A phenylalanine on a helix sits at the heart of the site we are looking at, with strands and a loop nearby. Our target is the ribonuclease P protein component from an unclassified Bacteroidota, and our binder is a nanobody. Every structure and binding effect here is computed, not measured at the bench.

Here is the target: MDTDTKTPSGNKLPKLQRLHGKKAVSMLFSSGTSFFQYPFKIVTSSPTEPTKVPLRFMVSISKRNFKNATDRNRIKRQVREAWRTQKQPLDEVLIKQQKNLDVAFIFTSKNILPSSEINNKIKRVIERLKQDHEVHHTTSG

And here is the starting nanobody: DVQLQASGGGSVQAGGSLRLSCVASQNINLEIMTGWYRQVPGSQRERVALIALGIITYAGSVEGRFTISRDNAKNSIYLQMNNLKPEDSAVYYCRALDFPDYWGQGTQVTVSS

Structure prediction before any mutation:
Amino acid sequence: MDTDTKTPSGNKLPKLQRLHGKKAVSMLFSSGTSFFQYPFKIVTSSPTEPTKVPLRFMVSISKRNFKNATDRNRIKRQVREAWRTQKQPLDEVLIKQQKNLDVAFIFTSKNILPSSEINNKIKRVIERLKQDHEVHHTTSG
Amino acid sequence: DVQLQASGGGSVQAGGSLRLSCVASQNINLEIMTGWYRQVPGSQRERVALIALGIITYAGSVEGRFTISRDNAKNSIYLQMNNLKPEDSAVYYCRALDFPDYWGQGTQVTVSS
Repeated sequence: MDTDTKTPSGNKLPKLQRLHGKKAVSMLFSSGTSFFQYPFKIVTSSPTEPTKVPLRFMVSISKRNFKNATDRNRIKRQVREAWRTQKQPLDEVLIKQQKNLDVAFIFTSKNILPSSEINNKIKRVIERLKQDHEVHHTTSG
Repeated sequence: DVQLQASGGGSVQAGGSLRLSCVASQNINLEIMTGWYRQVPGSQRERVALIALGIITYAGSVEGRFTISRDNAKNSIYLQMNNLKPEDSAVYYCRALDFPDYWGQGTQVTVSS
């Protein structure tokens, strides 16, 4: 499975915001929760140990579905750019809650999709994650 | 309907070995995440070994003794367990994440001292 650990520096996602390393990936998949938002399966967890940034991200593309590394890198760039440009409101929610989140996007489509579709679907994921992590107040407060 | 069938459990004396197998009834994508978990009565199910996005990890208590592997062509996941200890006794469950998440029904491993 091709992962974020090989991301070229040109896509501008800082290294601290990239999820990598055996322990972090294992914890994410071992104890994380998942949901589906076509074309992505999303797995998330709140790491138990403090991280330097509120939100770490990875994207994975199946070598079974995409044998050409150029195609996999193209999809990774689409997803990273969509994430980078849209994640800030989620960062803000997590900072206010003093929480950290690890997120993996697993691309499940057998076809490369237009960037506009990727952008729209990642927007929906971000809104779902914001709702999951926002404090909801009842009126008695 | 995809089902995971776990097998290969049994009774063994401490220091012995067992090999667990888990076979999917249909082709599924094992590349995302496959793993083995175990549970003793009264405890939460715990991760034993995981292949997640090609990265292999183990619980500390089994590292160096257990080896997870998979054979995508045979739709199979394996756990080789060496130098077994009584604390390894549990029901072992295989897992594959392909959407939905699939779990085997479990296979009992009993290690006597």

We number sequentially along each chain, without an antibody scheme. That phenylalanine is target F29, and binder residues I32, M33, L50, A52, L53 and L97 gather around it. Every swap is in the binder, and each variant is compared with the parent, the best design so far.

When we apply I28L + L53K + F99D, predicted binding weakens sharply. In the parent, L53 rests against target F29, M58 and S60, among others, and F99 against target K41. The variant has no reliable pose, so we can only suspect that charge suits the greasy surroundings of position 53 poorly.

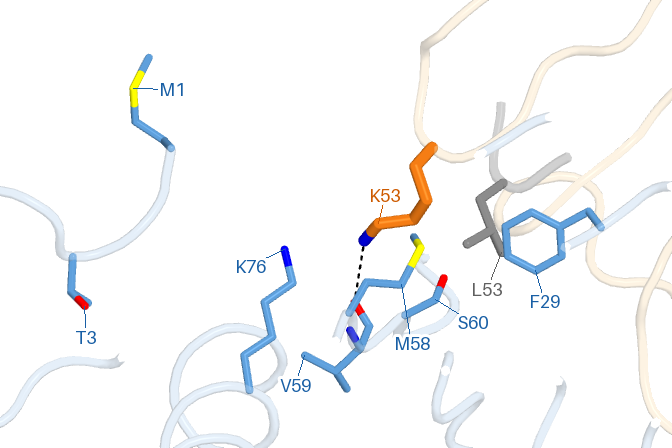
L53K near target F29, M58 and S60, with the old side chain gray, the new one orange and target residues blue. These views use one predicted model apiece and draw its polar contacts as dashes; the text counts only contacts that most of the models share.

Next is L97M + F99R, and the computed effect is strongly favorable. M97 keeps target F29 and also reaches K41 and V43. R99 lies against target F36 and hydrogen-bonds through its backbone to K41, which F99 simply leaned on. Binder D101 gains a hydrogen bond to target S34 and a salt bridge with K41. This wider grip on the strands probably explains the gain, and both swaps enter the parent.

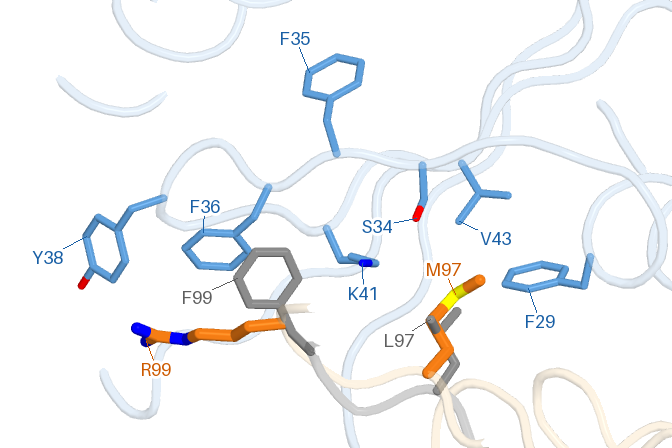
L97M + F99R beside target F29, F36, K41 and V43.

The L53Y + P100L variant shows much poorer predicted binding. Binder L53 sits against target F29, M58 and S60, while P100 only grazes target K41. Tyrosine may fit badly in the leucine's place, but we have no trustworthy pose to check.

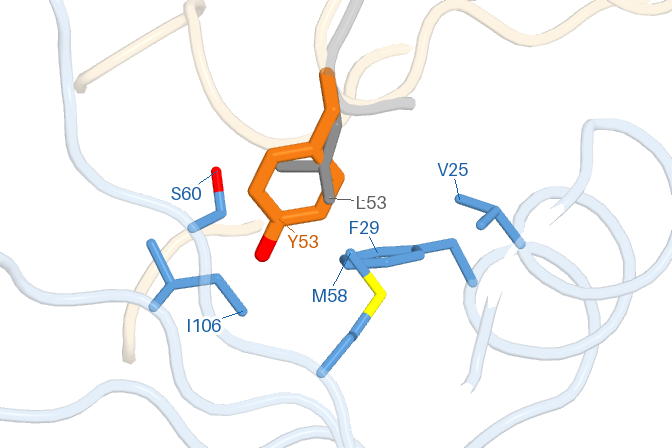
L53Y, overlaid on the parent's pose, near target F29, M58 and S60.

With N29E + L53Y, the hold on the target should weaken greatly. Binder N29 merely brushes target R64, and again no convincing complex emerges. The shared tyrosine is the natural suspect, though it is not tested alone.

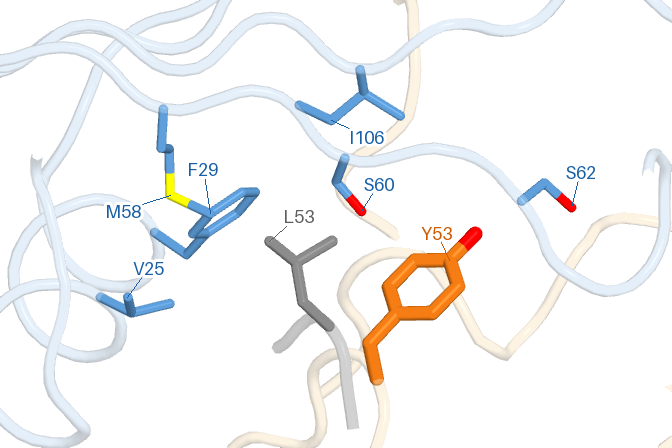
L53Y, placed on the parent's pose, among target F29, S60, S62 and I106.

For N29W + L50S + R95H, the modelled effect is strongly unfavorable. In the parent, L50 covers target S26, F29 and S30, and R95 hydrogen-bonds to the backbone of target F29. Shorter side chains could forfeit both roles, although the variant's placement is too uncertain to say.

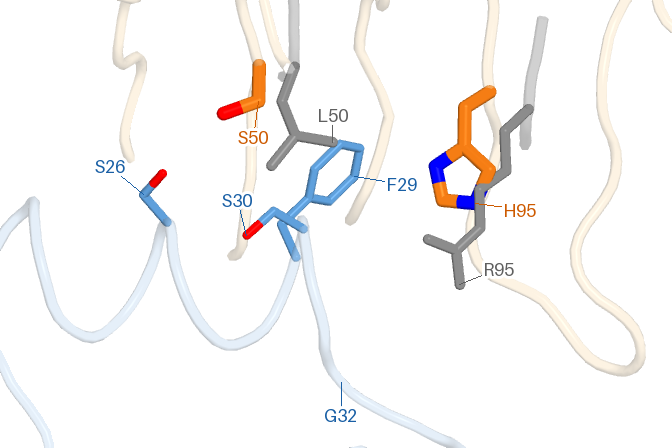
L50S + R95H beside target S26, F29 and S30.

The D98N + R99M variant shows far poorer computed binding. N98 keeps its backbone hydrogen bond to target K41. M99 touches target F36 and T108 but lacks the arginine's backbone bond to K41. Perhaps the side chain helps position the main chain, so that swapping it costs a backbone interaction.

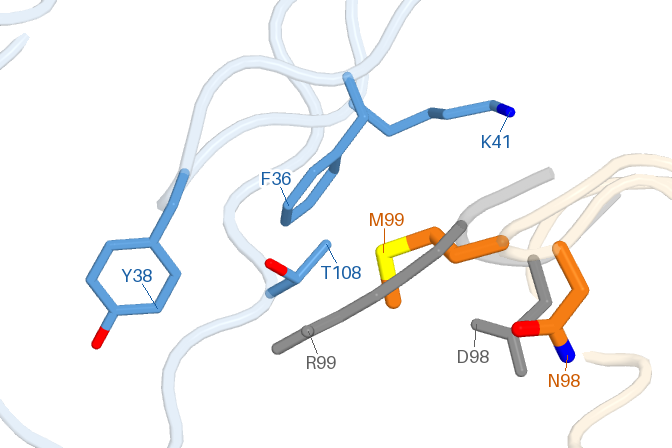
D98N + R99M near target F36, K41 and T108.

Apply A52F + R99Y, and binding is expected to fall steeply. Little A52 lies directly against target F29, and R99 engages target F36 and K41. Aromatic rings might crowd either spot, but the variant cannot be placed with confidence.

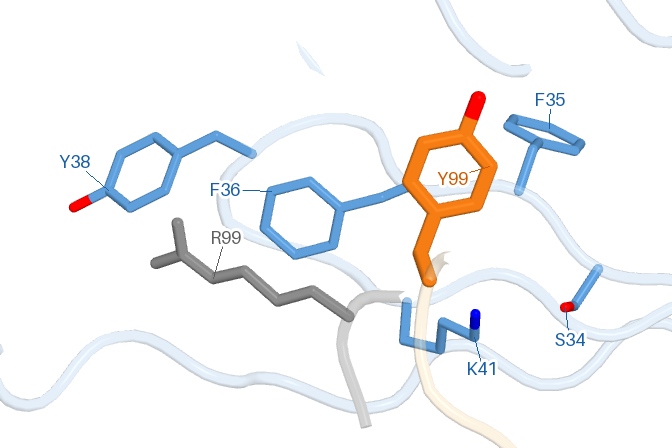
R99Y, superimposed on the parent's pose, near target F36, Y38 and K41.

Then comes L50M + I55P + R95V, predicted to be very unfavorable. All three parent residues meet the target's helical surface, I55 at K22 and V25. Proline restricts the backbone, and valine cannot supply arginine's side-chain hydrogen bond. Without a dependable pose, either explanation remains a guess.

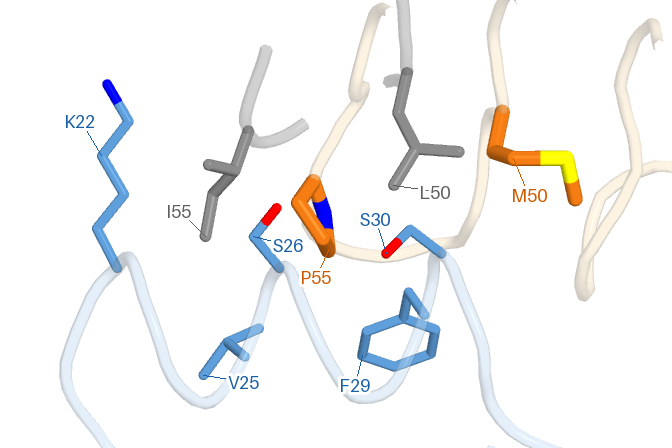
L50M + I55P along target K22, V25, S26 and F29.

The T34V + A52V + T57D variant shows better predicted binding. V52 stays on target F29 with a little more bulk, D57 keeps the hydrogen bond to target S26 while leaving K22, and position 34 makes no lasting contact either way. Binder I32 gains contact with F29, while L50 loses S26 and F29, and L53 loses target M58. The fit around F29 may be snugger, and we carry all three swaps forward.

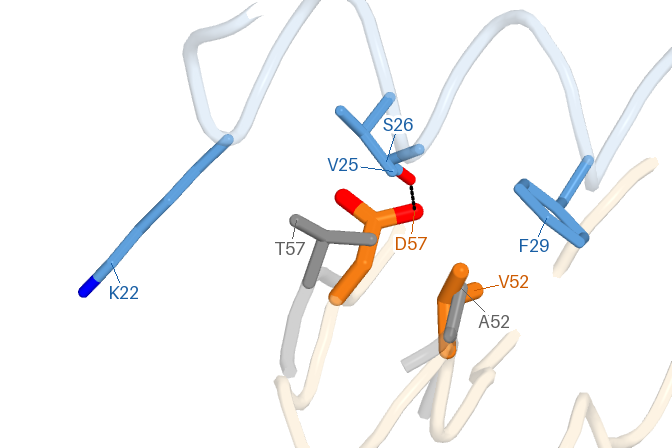
A52V + T57D facing target K22, S26 and F29.

When E31W + M33I + D101Y goes in, the interaction should weaken drastically. Binder E31 hydrogen-bonds to target S62, M33 touches F29, and D101 bonds to S34 and pairs with K41. Replacing both acids with aromatics plausibly disrupts those polar links, though no credible pose confirms it.

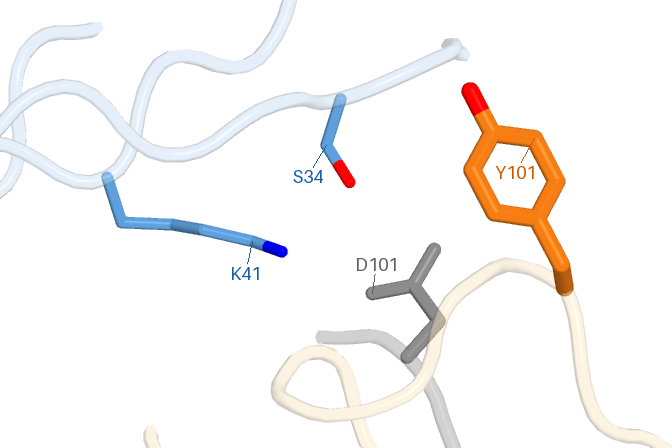
D101Y, laid over the parent's pose, beside target S34 and K41.

For D57Q + R99I, the computed effect is heavily unfavorable. Q57 trades the hydrogen bond to target S26 for one to the backbone of K22. I99, like methionine earlier, touches target F36 and T108 but loses the backbone bond to K41. The repetition suggests that this bond matters.

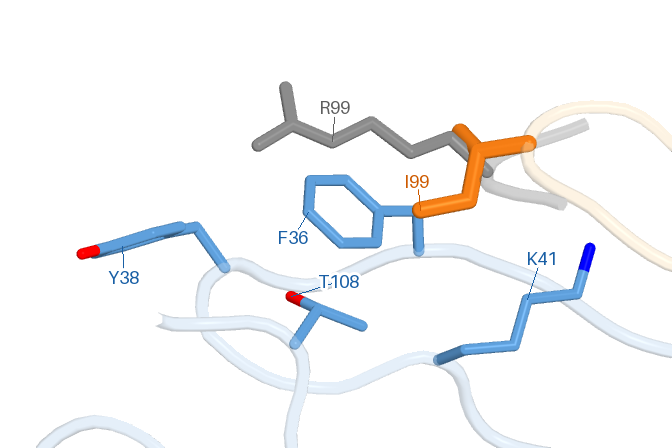
R99I near target F36, K41 and T108.

The N29S + I32L variant shows much poorer modelled binding. Yet S29 skims target R64 just as asparagine does, and L32 meets target F29 and I106 just as isoleucine does. The contacts do not explain this result.

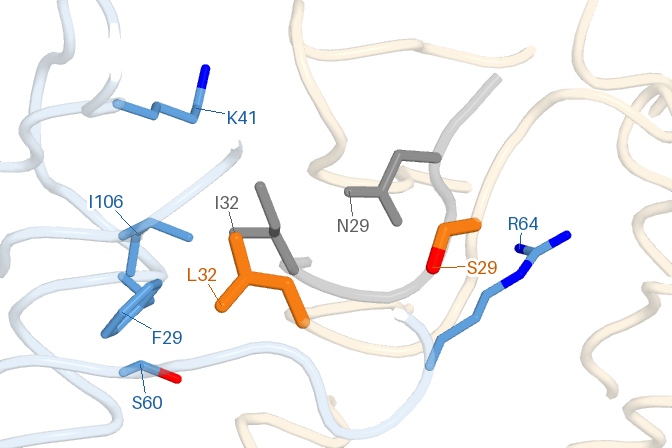
N29S + I32L with target F29, R64 and I106.

With I55S + P100V, binding is expected to strengthen. S55 retreats to a glancing touch on target K22, V100 remains as marginal to target K41 as the proline, and binder D101 loses its salt bridge with K41. Those contacts offer no clear reason for the gain, but the pair joins the parent.

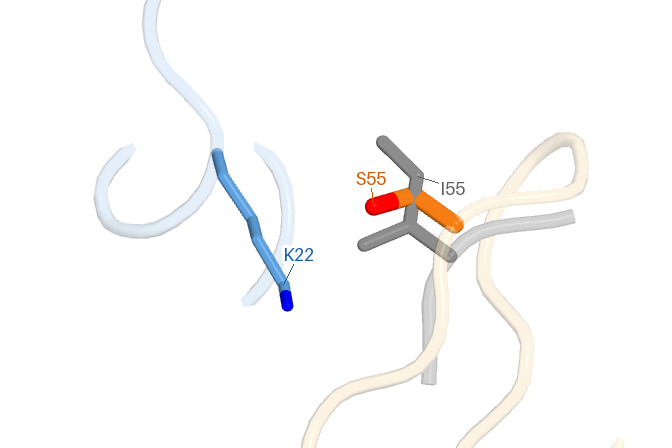
I55S next to target K22.

Now take L53D + R99G, where the predicted effect is strongly unfavorable. D53 hydrogen-bonds to target S60 but gives up the leucine's packing against F29, S60 and I106. G99 hardly reaches target F36 or K41, and both backbone bonds to K41 disappear, as does binder I32's contact with F29. CDR1 gains hydrogen bonds to target S62, K63 and R64, which apparently cannot compensate.

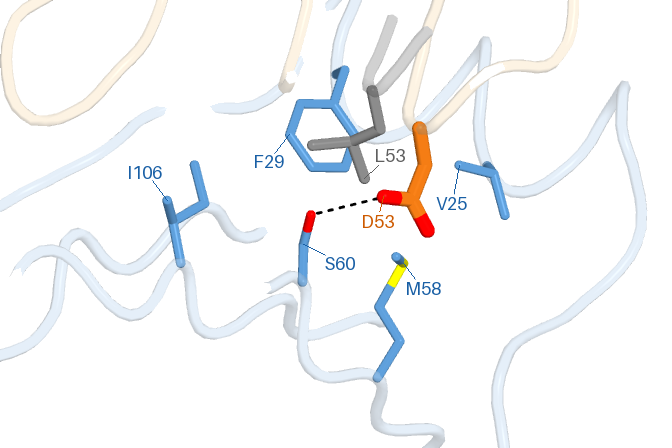
L53D among target F29, S60 and I106.

The E31R + D57E variant shows poorer computed binding. E31 hydrogen-bonds to target S62 and forms a salt bridge with R64, whereas R31 puts positive charge beside that arginine. E57 touches target K22 and S26 without the hydrogen bond, and binder I32 leaves F29. Repulsion and lost bonds probably both contribute.

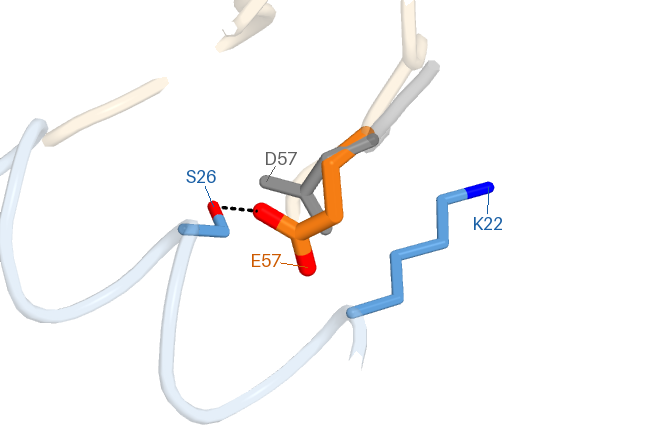
D57E beside target K22 and S26.

When we apply L53R + M97D, predicted binding drops sharply. Both parent residues lie against target F29, with L53 also on I106 and M97 on V43. No reliable pose results, and the likely problem is charge introduced into a hydrophobic patch.

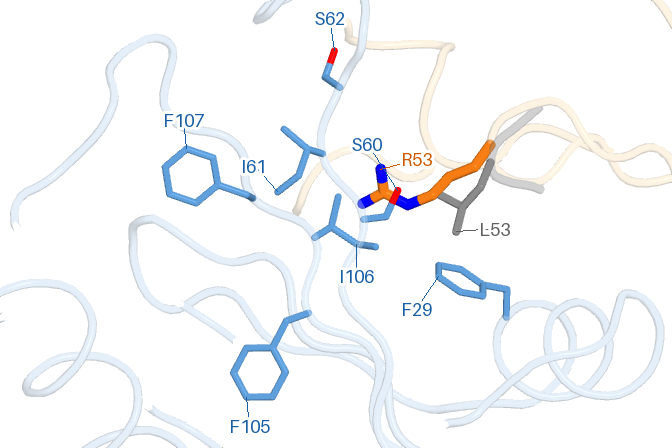
L53R, overlaid on the parent's pose, near target F29, S60 and I106.

Our best design therefore carries T34V + A52V + I55S + T57D + L97M + F99R + P100V. Its interface is confidently modelled, and it is predicted to bind far better than the start.

Here is its sequence: DVQLQASGGGSVQAGGSLRLSCVASQNINLEIMVGWYRQVPGSQRERVALIVLGSIDYAGSVEGRFTISRDNAKNSIYLQMNNLKPEDSAVYYCRAMDRVDYWGQGTQVTVSS

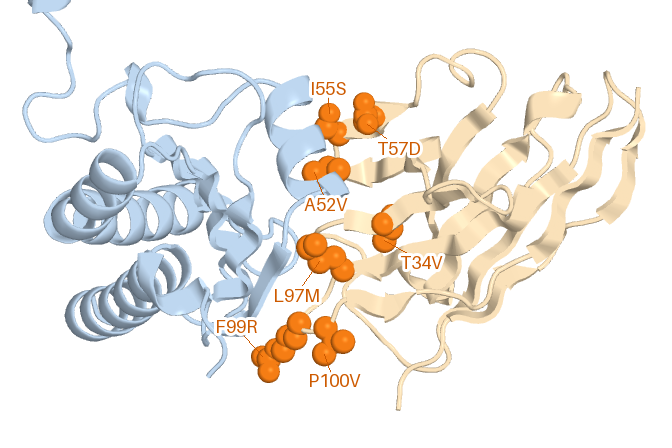
The whole final complex, with the target pale blue, the binder pale orange and side chains that differ from the start as orange spheres.

So what does this target want? Because the swaps come in groups, individual preferences are inferences. The predictions favor a hydrophobic collar around target F29, made of binder I32, M33, a modest V52, L53 and a flexible M97 reaching toward target V43. On the strands, they favor binder D98 and R99, with their backbones bonded to target K41 and the arginine against F36. At the edges, they favor an acid at binder position 31 facing target S62 and R64, and a short hydrogen-bonding side chain at 57 facing target S26. They disfavor variants that put charges or aromatic rings into the collar, give up the arginine at 99, or bring positive charge against target R64.